A minibinder against UPF0310 protein SGO_1818

Phenylalanine is the signature residue of this site on the target, UPF0310 protein SGO_1818 from Streptococcus gordonii. It recurs along one loop, on either side of a glutamate and an aspartate. The binder is a helical miniprotein of 85 residues. All structures and outcomes here are computed rather than measured, with effects on binding predicted from modelled interfaces.

Target sequence: MTRFWIGVVSKEHVLRGVEGGFCQVCHGKKAPLNRMKKGDYLLYYSPKYQMNDQEKLQAFTAVGKILDDTAYQVEMFEDFFPFRRDVSYYQPVKDCPIEQIRQHPQWRQYASQLRYGHFEVSKDFFLYVFDQMKVDRSRNN

Starting binder: MPKTSKERYNELAERFAGVSNEEFDRVYQELASLPTVDDVGRLIRSKEPETRAFYIYVLRFLIGDSEPRDPELFDLYRRLLAELQ

Backbone model:
Amino acid sequence: MTRFWIGVVSKEHVLRGVEGGFCQVCHGKKAPLNRMKKGDYLLYYSPKYQMNDQEKLQAFTAVGKILDDTAYQVEMFEDFFPFRRDVSYYQPVKDCPIEQIRQHPQWRQYASQLRYGHFEVSKDFFLYVFDQMKVDRSRNN
Amino acid sequence: MPKTSKERYNELAERFAGVSNEEFDRVYQELASLPTVDDVGRLIRSKEPETRAFYIYVLRFLIGDSEPRDPELFDLYRRLLAELQ
Repeated sequence: MTRFWIGVVSKEHVLRGVEGGFCQVCHGKKAPLNRMKKGDYLLYYSPKYQMNDQEKLQAFTAVGKILDDTAYQVEMFEDFFPFRRDVSYYQPVKDCPIEQIRQHPQWRQYASQLRYGHFEVSKDFFLYVFDQMKVDRSRNN
Repeated sequence: MPKTSKERYNELAERFAGVSNEEFDRVYQELASLPTVDDVGRLIRSKEPETRAFYIYVLRFLIGDSEPRDPELFDLYRRLLAELQ
């Protein structure tokens, strides 16, 4: 049974993961990654562009599919060893500001869970957000 | 044989595996708001020993977010890590 997940990650970190074909959540923890199975979908919510920014972004910023069942540990920088999972990201996407999804009946529930950093959502909510992130390729100008 | 940097990191990561993202982010923002490396050092050293370890763990993540990495802040991190009991 395919599951759908939100991860709460700054856009800068999301973009590193999109470039590298991986996900990191909850500051590099292993346990949240272990909850996801191969074939599950991950939707990133970014409260800010960078974690130390004062200005808010508050948008959904990436969508990907988890490619295997095994988290692995890397040395990202000297003395920093986060856990990752391999991800196939849907590209191109556009950011979906929360203003565009506030009317969905489950948004209040999920907004209250953002502080957990990684949590499961319904297929209907996932698809509602993802549809608004798709870029119109028929008018590619 | 001395512990590797990976072994030391894993010990802190396991120690704090149960800490919420909200608490992690609060400490991150507190450290990120400080204007100088000396201010970071003073703040962390002012904490009770058990709290100090968590602040050092969060500091490592903050340093990893910087490009290029701040060498003075990394040197502070290494000294603070060595001072842990």

The binder's first and fifth helices face that loop, around target Phe77 to Phe81. Its second helix lies across target His27, Met51 and Tyr116, and its fourth reaches both regions. Each step alters the incumbent, the best design so far, and changes carry forward only when the variant replaces it.

Step 1 is S5P+N21F. Binder Ser5 hydrogen-bonds to target Asp79, and binder Asn21 rests against target Cys26, His27 and Tyr116. In a word, the prediction is worse, and by a wide margin. The binder cannot be placed reliably. Proline may disturb the first helix, but this step cannot separate the two changes.

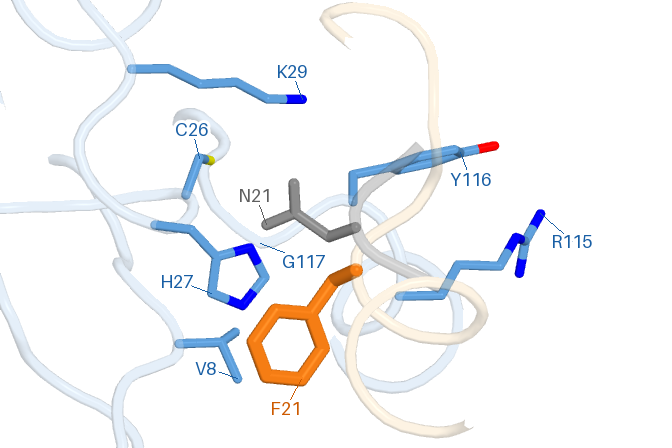
N21F is shown near target Cys26, His27 and Tyr116, with the old side chain gray, the new one orange and target residues blue. Each close-up shows one of several predicted models, with close polar atoms joined by dashes; only those that persist from model to model count as bonds in the text.

Step 2, F74R, replaces a binder ring lying against target Glu78 and Asp79. For this variant, predicted association is on par with the incumbent. The arginine only grazes the two acids, and the salt bridge from binder Arg69 to target Glu78 disappears. An opposite charge that is merely nearby seems to add little.

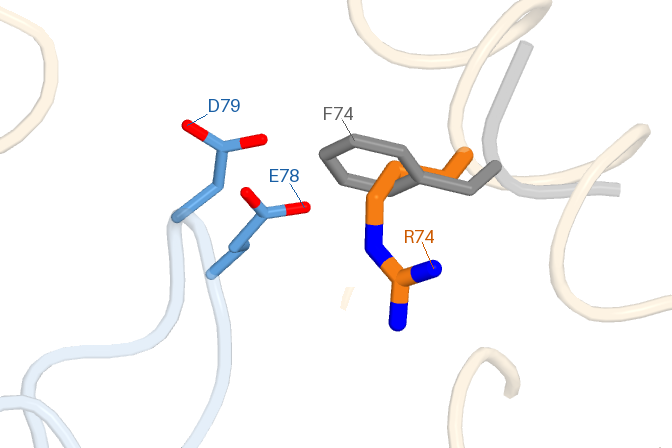
F74R is shown beside target Glu78 and Asp79.

Step 3 is A17E+Y28F. Binder Ala17 makes a backbone hydrogen bond to target Lys29, and binder Tyr28 leans on target Met51 and Asn52. On this prediction, the pair would leave binding about the same. Both new residues keep those contacts, plausibly because one depends on the main chain and the other on the ring more than its hydroxyl.

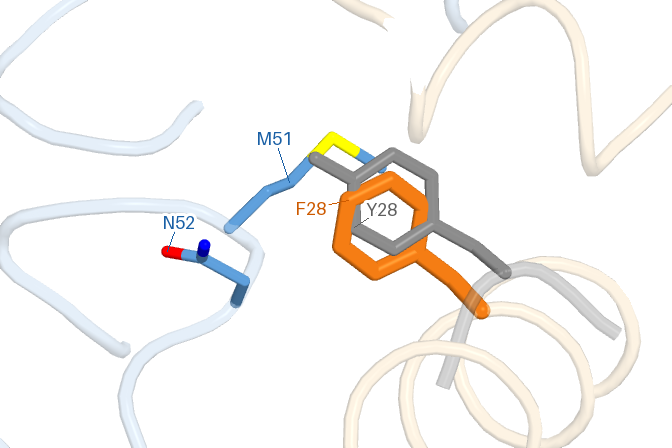
Y28F is shown beside target Met51 and Asn52.

Step 4, S5F, puts a ring in place of the binder serine that bonds to target Asp79. The predicted result, in brief, is far worse. No dependable binding geometry emerges. Phenylalanine cannot make the serine's hydrogen bond, and it may be too bulky so close to the target loop.

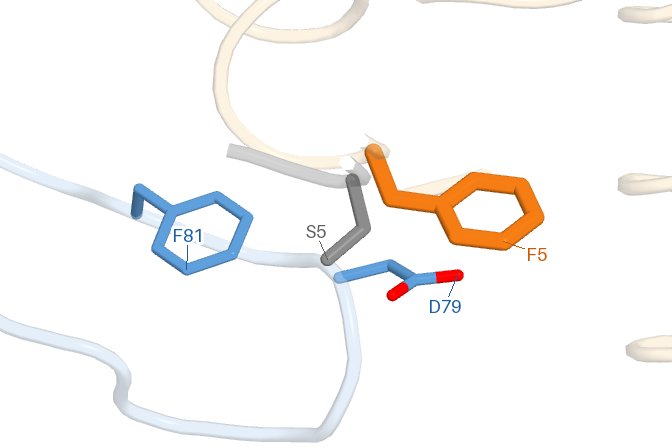
S5F is shown with target Asp79 and Phe81.

Step 5, Y9F, takes the hydroxyl from a binder ring nestled against target Phe80 and Phe81. The modelled association of this binder matches the incumbent's. The new ring keeps both partners, which suggests that aromatic packing is what counts here. Binder Arg69 again loses its bridge to target Glu78 at no evident cost.

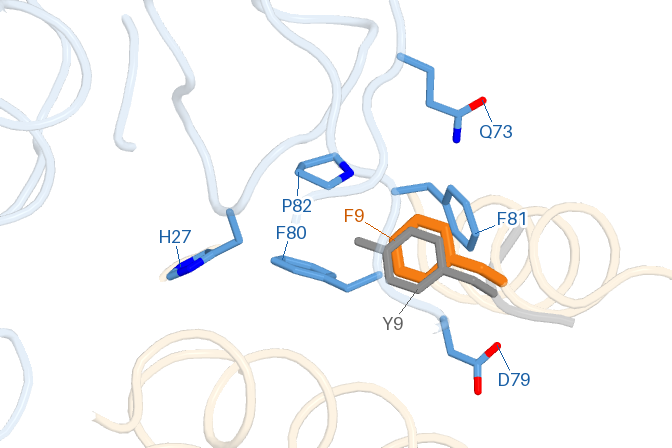
Y9F is shown among target His27, Phe80, Phe81 and Pro82.

Step 6 is N21H+R79K. Binder Asn21 meets target Cys26, His27 and Tyr116, while binder Arg79 has no lasting partner. As predicted, these changes would weaken binding. Binder His21 only brushes target Lys29, Pro32 and Tyr116, the pose shifts, and the binder loop loses its backbone bonds to target Lys29. Since the new lysine also stays off the target, poor accommodation of the histidine is the likelier cause.

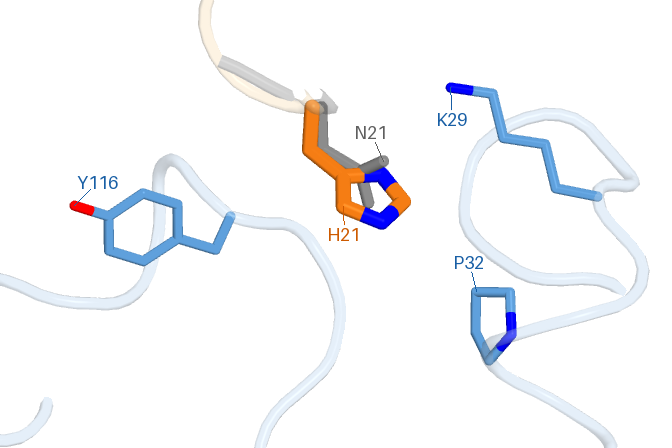
N21H is shown near target Lys29, Pro32 and Tyr116, with the old binder laid onto the new pose.

Step 7 is K6R+N10Q. Binder Lys6 lies along target Gln73 and Phe81, and binder Asn10 hydrogen-bonds to the same glutamine. Put shortly, the prediction is much worse. The modelled complex is too uncertain to read. Both changes keep the chemical class but lengthen the side chain, so reach may matter at either position.

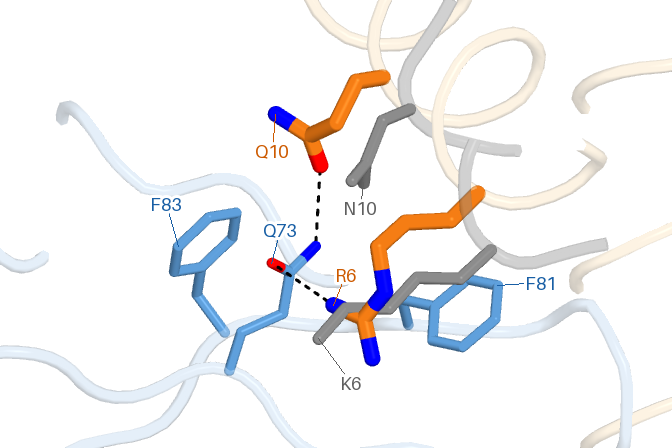
K6R+N10Q is shown with target Gln73, Phe81 and Phe83.

Step 8 is Y9L+R69N. Binder Tyr9 sits against target Phe80 and Phe81, and binder Arg69 pairs with target Glu78. For the binder carrying both changes, computed association is strongly disfavored relative to the incumbent. It finds no trustworthy placement. The Arg69 bridge lapses harmlessly in steps 2 and 5, so suspicion falls on the lost ring, although neither change is tested alone.

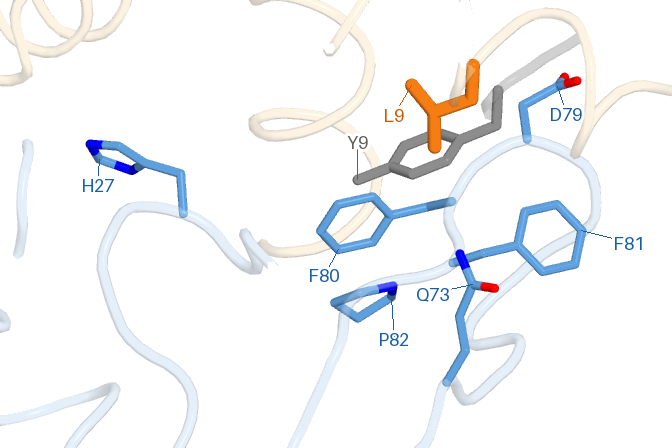
Y9L is shown among target His27, Phe80, Phe81 and Pro82.

Step 9 is A17Q+D25E. Binder Ala17 bonds through its backbone to target Lys29, and binder Asp25 hydrogen-bonds to target His27. On this prediction, binding would be essentially no different. Both bonds survive, and the longer glutamate also lies against the histidine. The new residues appear simply to do the work of the old.

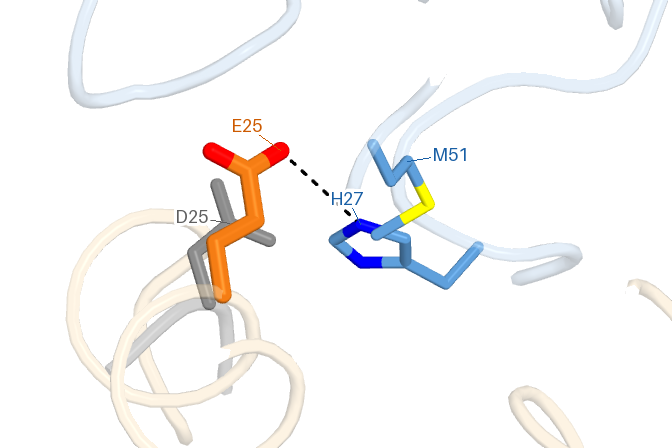
D25E is shown beside target His27 and Met51.

Step 10, N10Y, replaces the binder amide that bonds to target Gln73. The computed verdict, in two words, is far worse. With no well-defined pose, the new contacts are unknown. Taken with step 7, the result suggests that this position suits a short polar side chain and has little room for more.

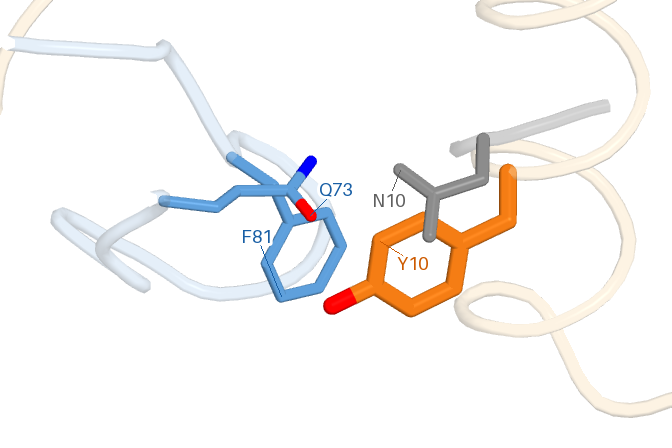
N10Y is shown with target Gln73 and Phe81.

Step 11 is N21D+Q29A. Binder Asn21 touches target Cys26, His27 and Tyr116, and binder Gln29 bonds to the backbone of target Met51. This variant's association is predicted to be disfavored against the incumbent's. The aspartate makes a main-chain bond with target Arg115 and rests on target Tyr116 and Gly117, leaving the cysteine and histidine, while the alanine holds no contact. The cost may come from a charge in a partly nonpolar patch, from shortening binder residue 29, or from both.

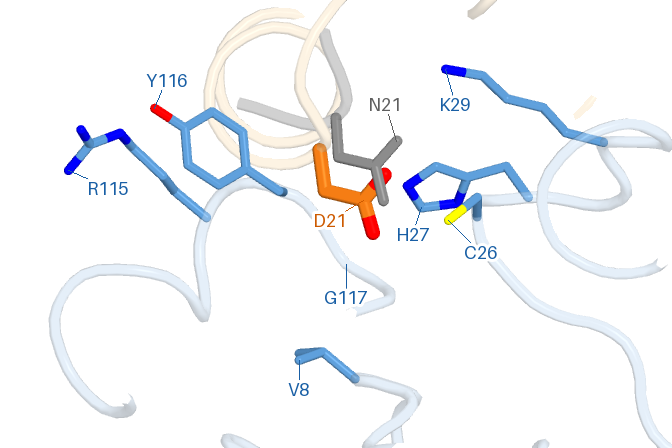
N21D is shown among target Cys26, His27, Arg115, Tyr116 and Gly117.

Step 12 is K6L+N21F. Binder Lys6 contacts target Gln73 and Phe81, and binder Asn21 contacts target Cys26, His27 and Tyr116. By this prediction, the pair would make binding much stronger, and the variant becomes the incumbent. Binder Leu6 keeps target Phe81, while binder Phe21 retains the asparagine's partners and extends to target Val8 and Gly117. Binder Arg8 also gains a salt bridge to target Asp79. Better burial of nonpolar surface is a reasonable explanation, with credit belonging to the pair. In hindsight, proline is the likely fault in step 1.

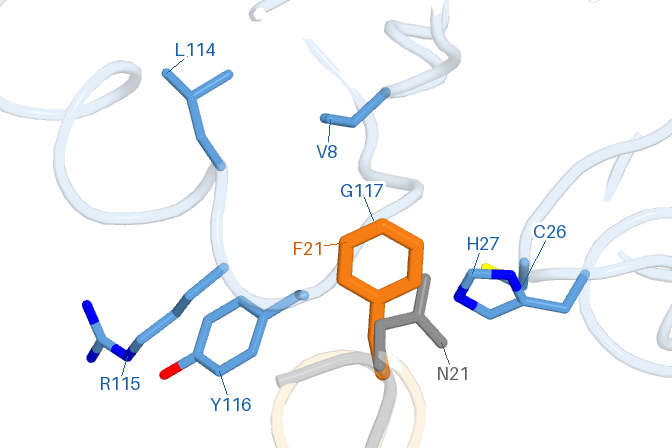
N21F is shown among target Val8, Cys26, His27, Tyr116 and Gly117.

Step 13, Q29N, shortens the binder glutamine that bonds to the backbone of target Met51. In a word, the prediction is better, though only slightly, and the change is carried forward. The asparagine merely skims target Met51 and Asn52, but binder Ala32 now meets the latter, and binder Asp25 recovers a bond to target His27 lost in step 12. The shorter side chain may let the second helix settle more closely.

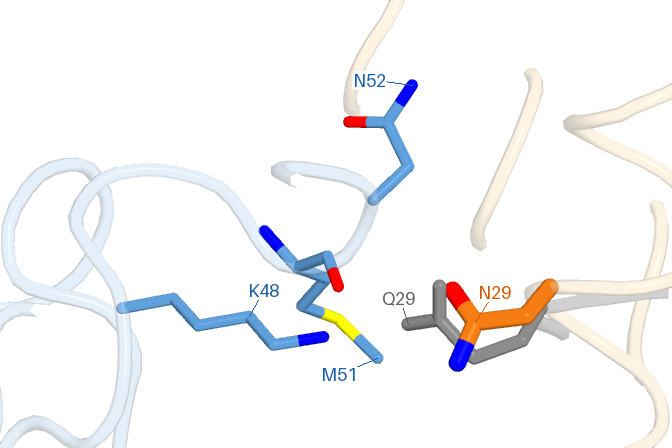
Q29N is shown with target Lys48, Met51 and Asn52.

Step 14 is L6K+F61R. Binder Leu6 rests on target Phe81, and binder Phe61 lies against target His27 and Phe80. For this binder, predicted association falls far below the incumbent's. No convincing arrangement of the complex is found. Lysine at binder position 6 is compatible with the starting pose, so exchanging a central ring for a charged group is the more probable cause.

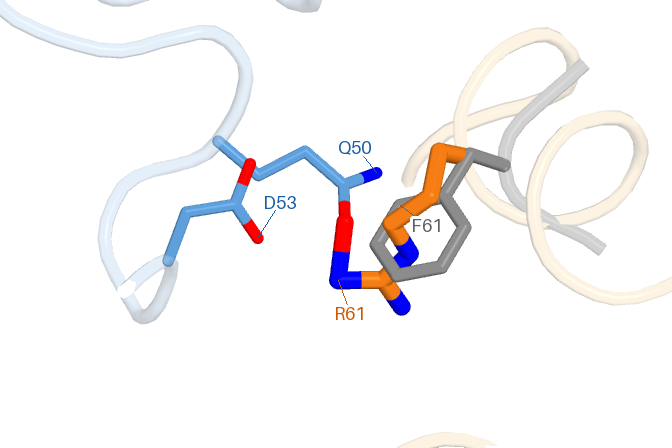
F61R is shown near target Gln50 and Asp53, with the old binder laid onto the new pose.

Step 15, L6K+F21N, restores two starting residues. Binder Leu6 touches target Phe81, and binder Phe21 spans target Val8, Cys26, His27 and Arg115 to Gly117. On this prediction, the reversal would make little difference to binding, and the incumbent stays. The lysine regains target Gln73, and the asparagine bonds to the backbone of target Tyr116. The contacts do not explain why undoing step 12 costs so little. Binder Asn29 is now present and may matter, but the size of the earlier gain deserves caution.

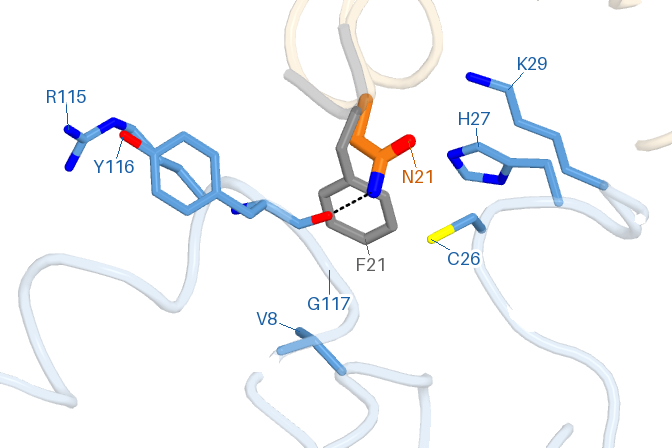
F21N is shown among target Val8, Cys26, His27 and Tyr116.

Step 16 is S5K+L81K. Binder Ser5 now sits against target Glu78 and Phe81, and binder Leu81 against target Phe77 and Asp79. Summed up, the prediction is far worse. Both lysines find salt bridges, binder Lys5 with target Glu75 and binder Lys81 with target Asp79. However, binder Arg60 loses its bond to the target Asp79 backbone, and binder Asp25 its bond to target His27. The new ion pairs may come at the price of a poorer overall fit.

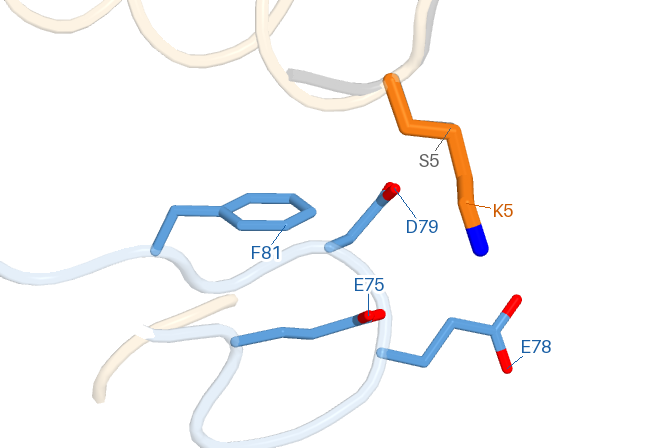
S5K is shown with target Glu75, Glu78, Asp79 and Phe81.

Step 17 is P68Y+A82K. Binder Pro68 scarcely reaches target Arg16, and binder Ala82 has no regular contact. For the binder carrying both, modelled association is slightly favored over the incumbent, which it replaces. The tyrosine lies against target Arg16, and the lysine forms salt bridges with target Glu78 and Asp79. Aromatic rings suit arginine and lysine complements an acidic loop, so either could supply the small gain.

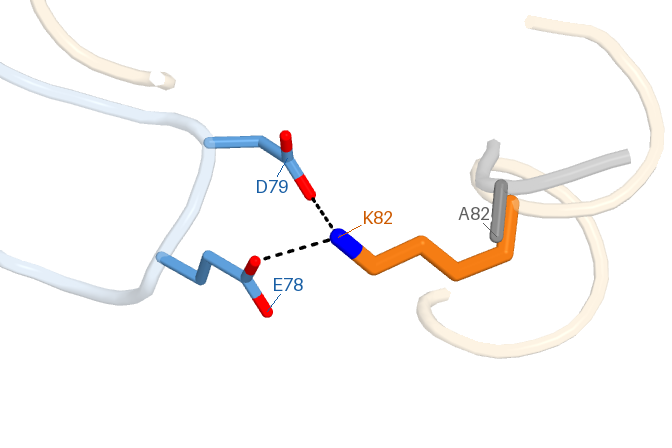
A82K is shown beside target Glu78 and Asp79.

Step 18, K82Y, replaces the binder lysine that bridges target Glu78 and Asp79. As computed, the change would leave binding much as it is, so the lysine stays. The tyrosine makes no persistent contact. The lost bridges therefore seem worth little, perhaps because water competes for them at the edge of the interface.

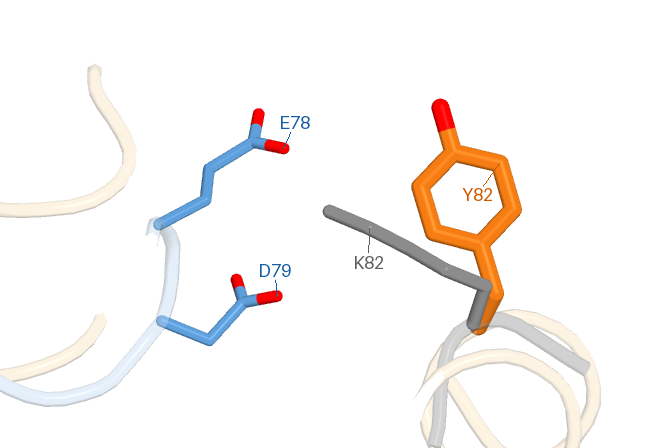
K82Y is shown beside target Glu78 and Asp79.

Step 19 is F21L+Y28I. Binder Phe21 covers target Val8, Cys26, His27 and Arg115 to Gly117, and binder Tyr28 leans on target Met51. The one-word prediction is worse. The leucine no longer reaches target Val8 or Arg115, while the isoleucine keeps the methionine. Smaller aliphatic groups probably fill these surfaces less well. Since asparagine is tolerated at binder position 21 in step 15, losing the ring at position 28 may contribute.

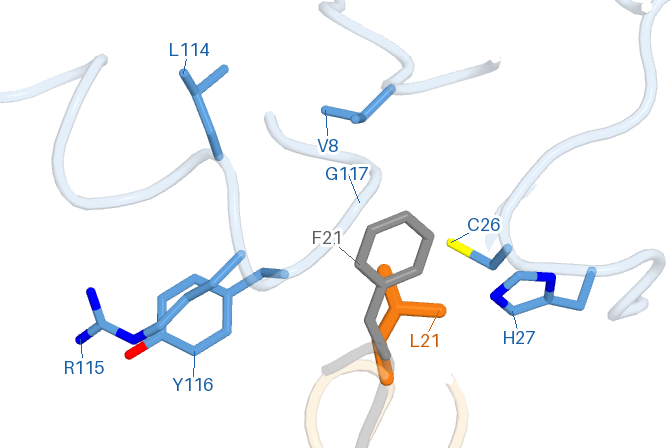
F21L is shown among target Val8, Cys26, His27, Arg115 and Tyr116.

The best design overall is the incumbent from step 17, carrying K6L+N21F+Q29N+P68Y+A82K. It is predicted to bind far better than the start, and its interface is modelled with confidence.

Final binder: MPKTSLERYNELAERFAGVSFEEFDRVYNELASLPTVDDVGRLIRSKEPETRAFYIYVLRFLIGDSEYRDPELFDLYRRLLKELQ

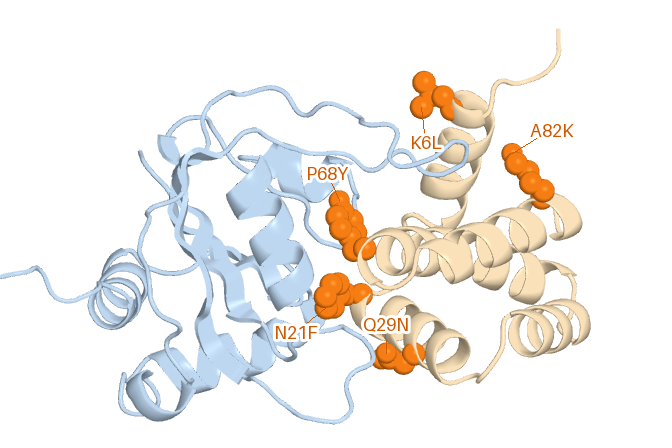
The final complex is shown with the target pale blue, the binder pale orange and side chains that differ from the start as orange spheres.

The predictions favor a binder that meets this target's rings with nonpolar side chains. That means an aromatic residue at binder position 9 against target Phe80 and Phe81, binder Phe61 against target His27 and Phe80, and a ring at binder position 28 on target Met51. Phenylalanine at binder position 21, reaching from target Val8 to Tyr116, accompanies the largest gain together with binder Leu6, although the starting pair does about as well once binder Asn29 is present.

They also favor short polar residues at binder positions 5, 10 and, mildly, 29, beside target Glu78, Gln73 and Met51 respectively. Binder position 17 works through its backbone and tolerates variety, while binder Tyr68 and Lys82 together add only a little. The changes to avoid, several of them seen only in pairs, are bulk at binder positions 5 and 10, proline at 5, histidine or aspartate at 21, and loss of the rings at 9 and 61. In these models, extra salt bridges to the acidic loop do not make up for a disturbed fit.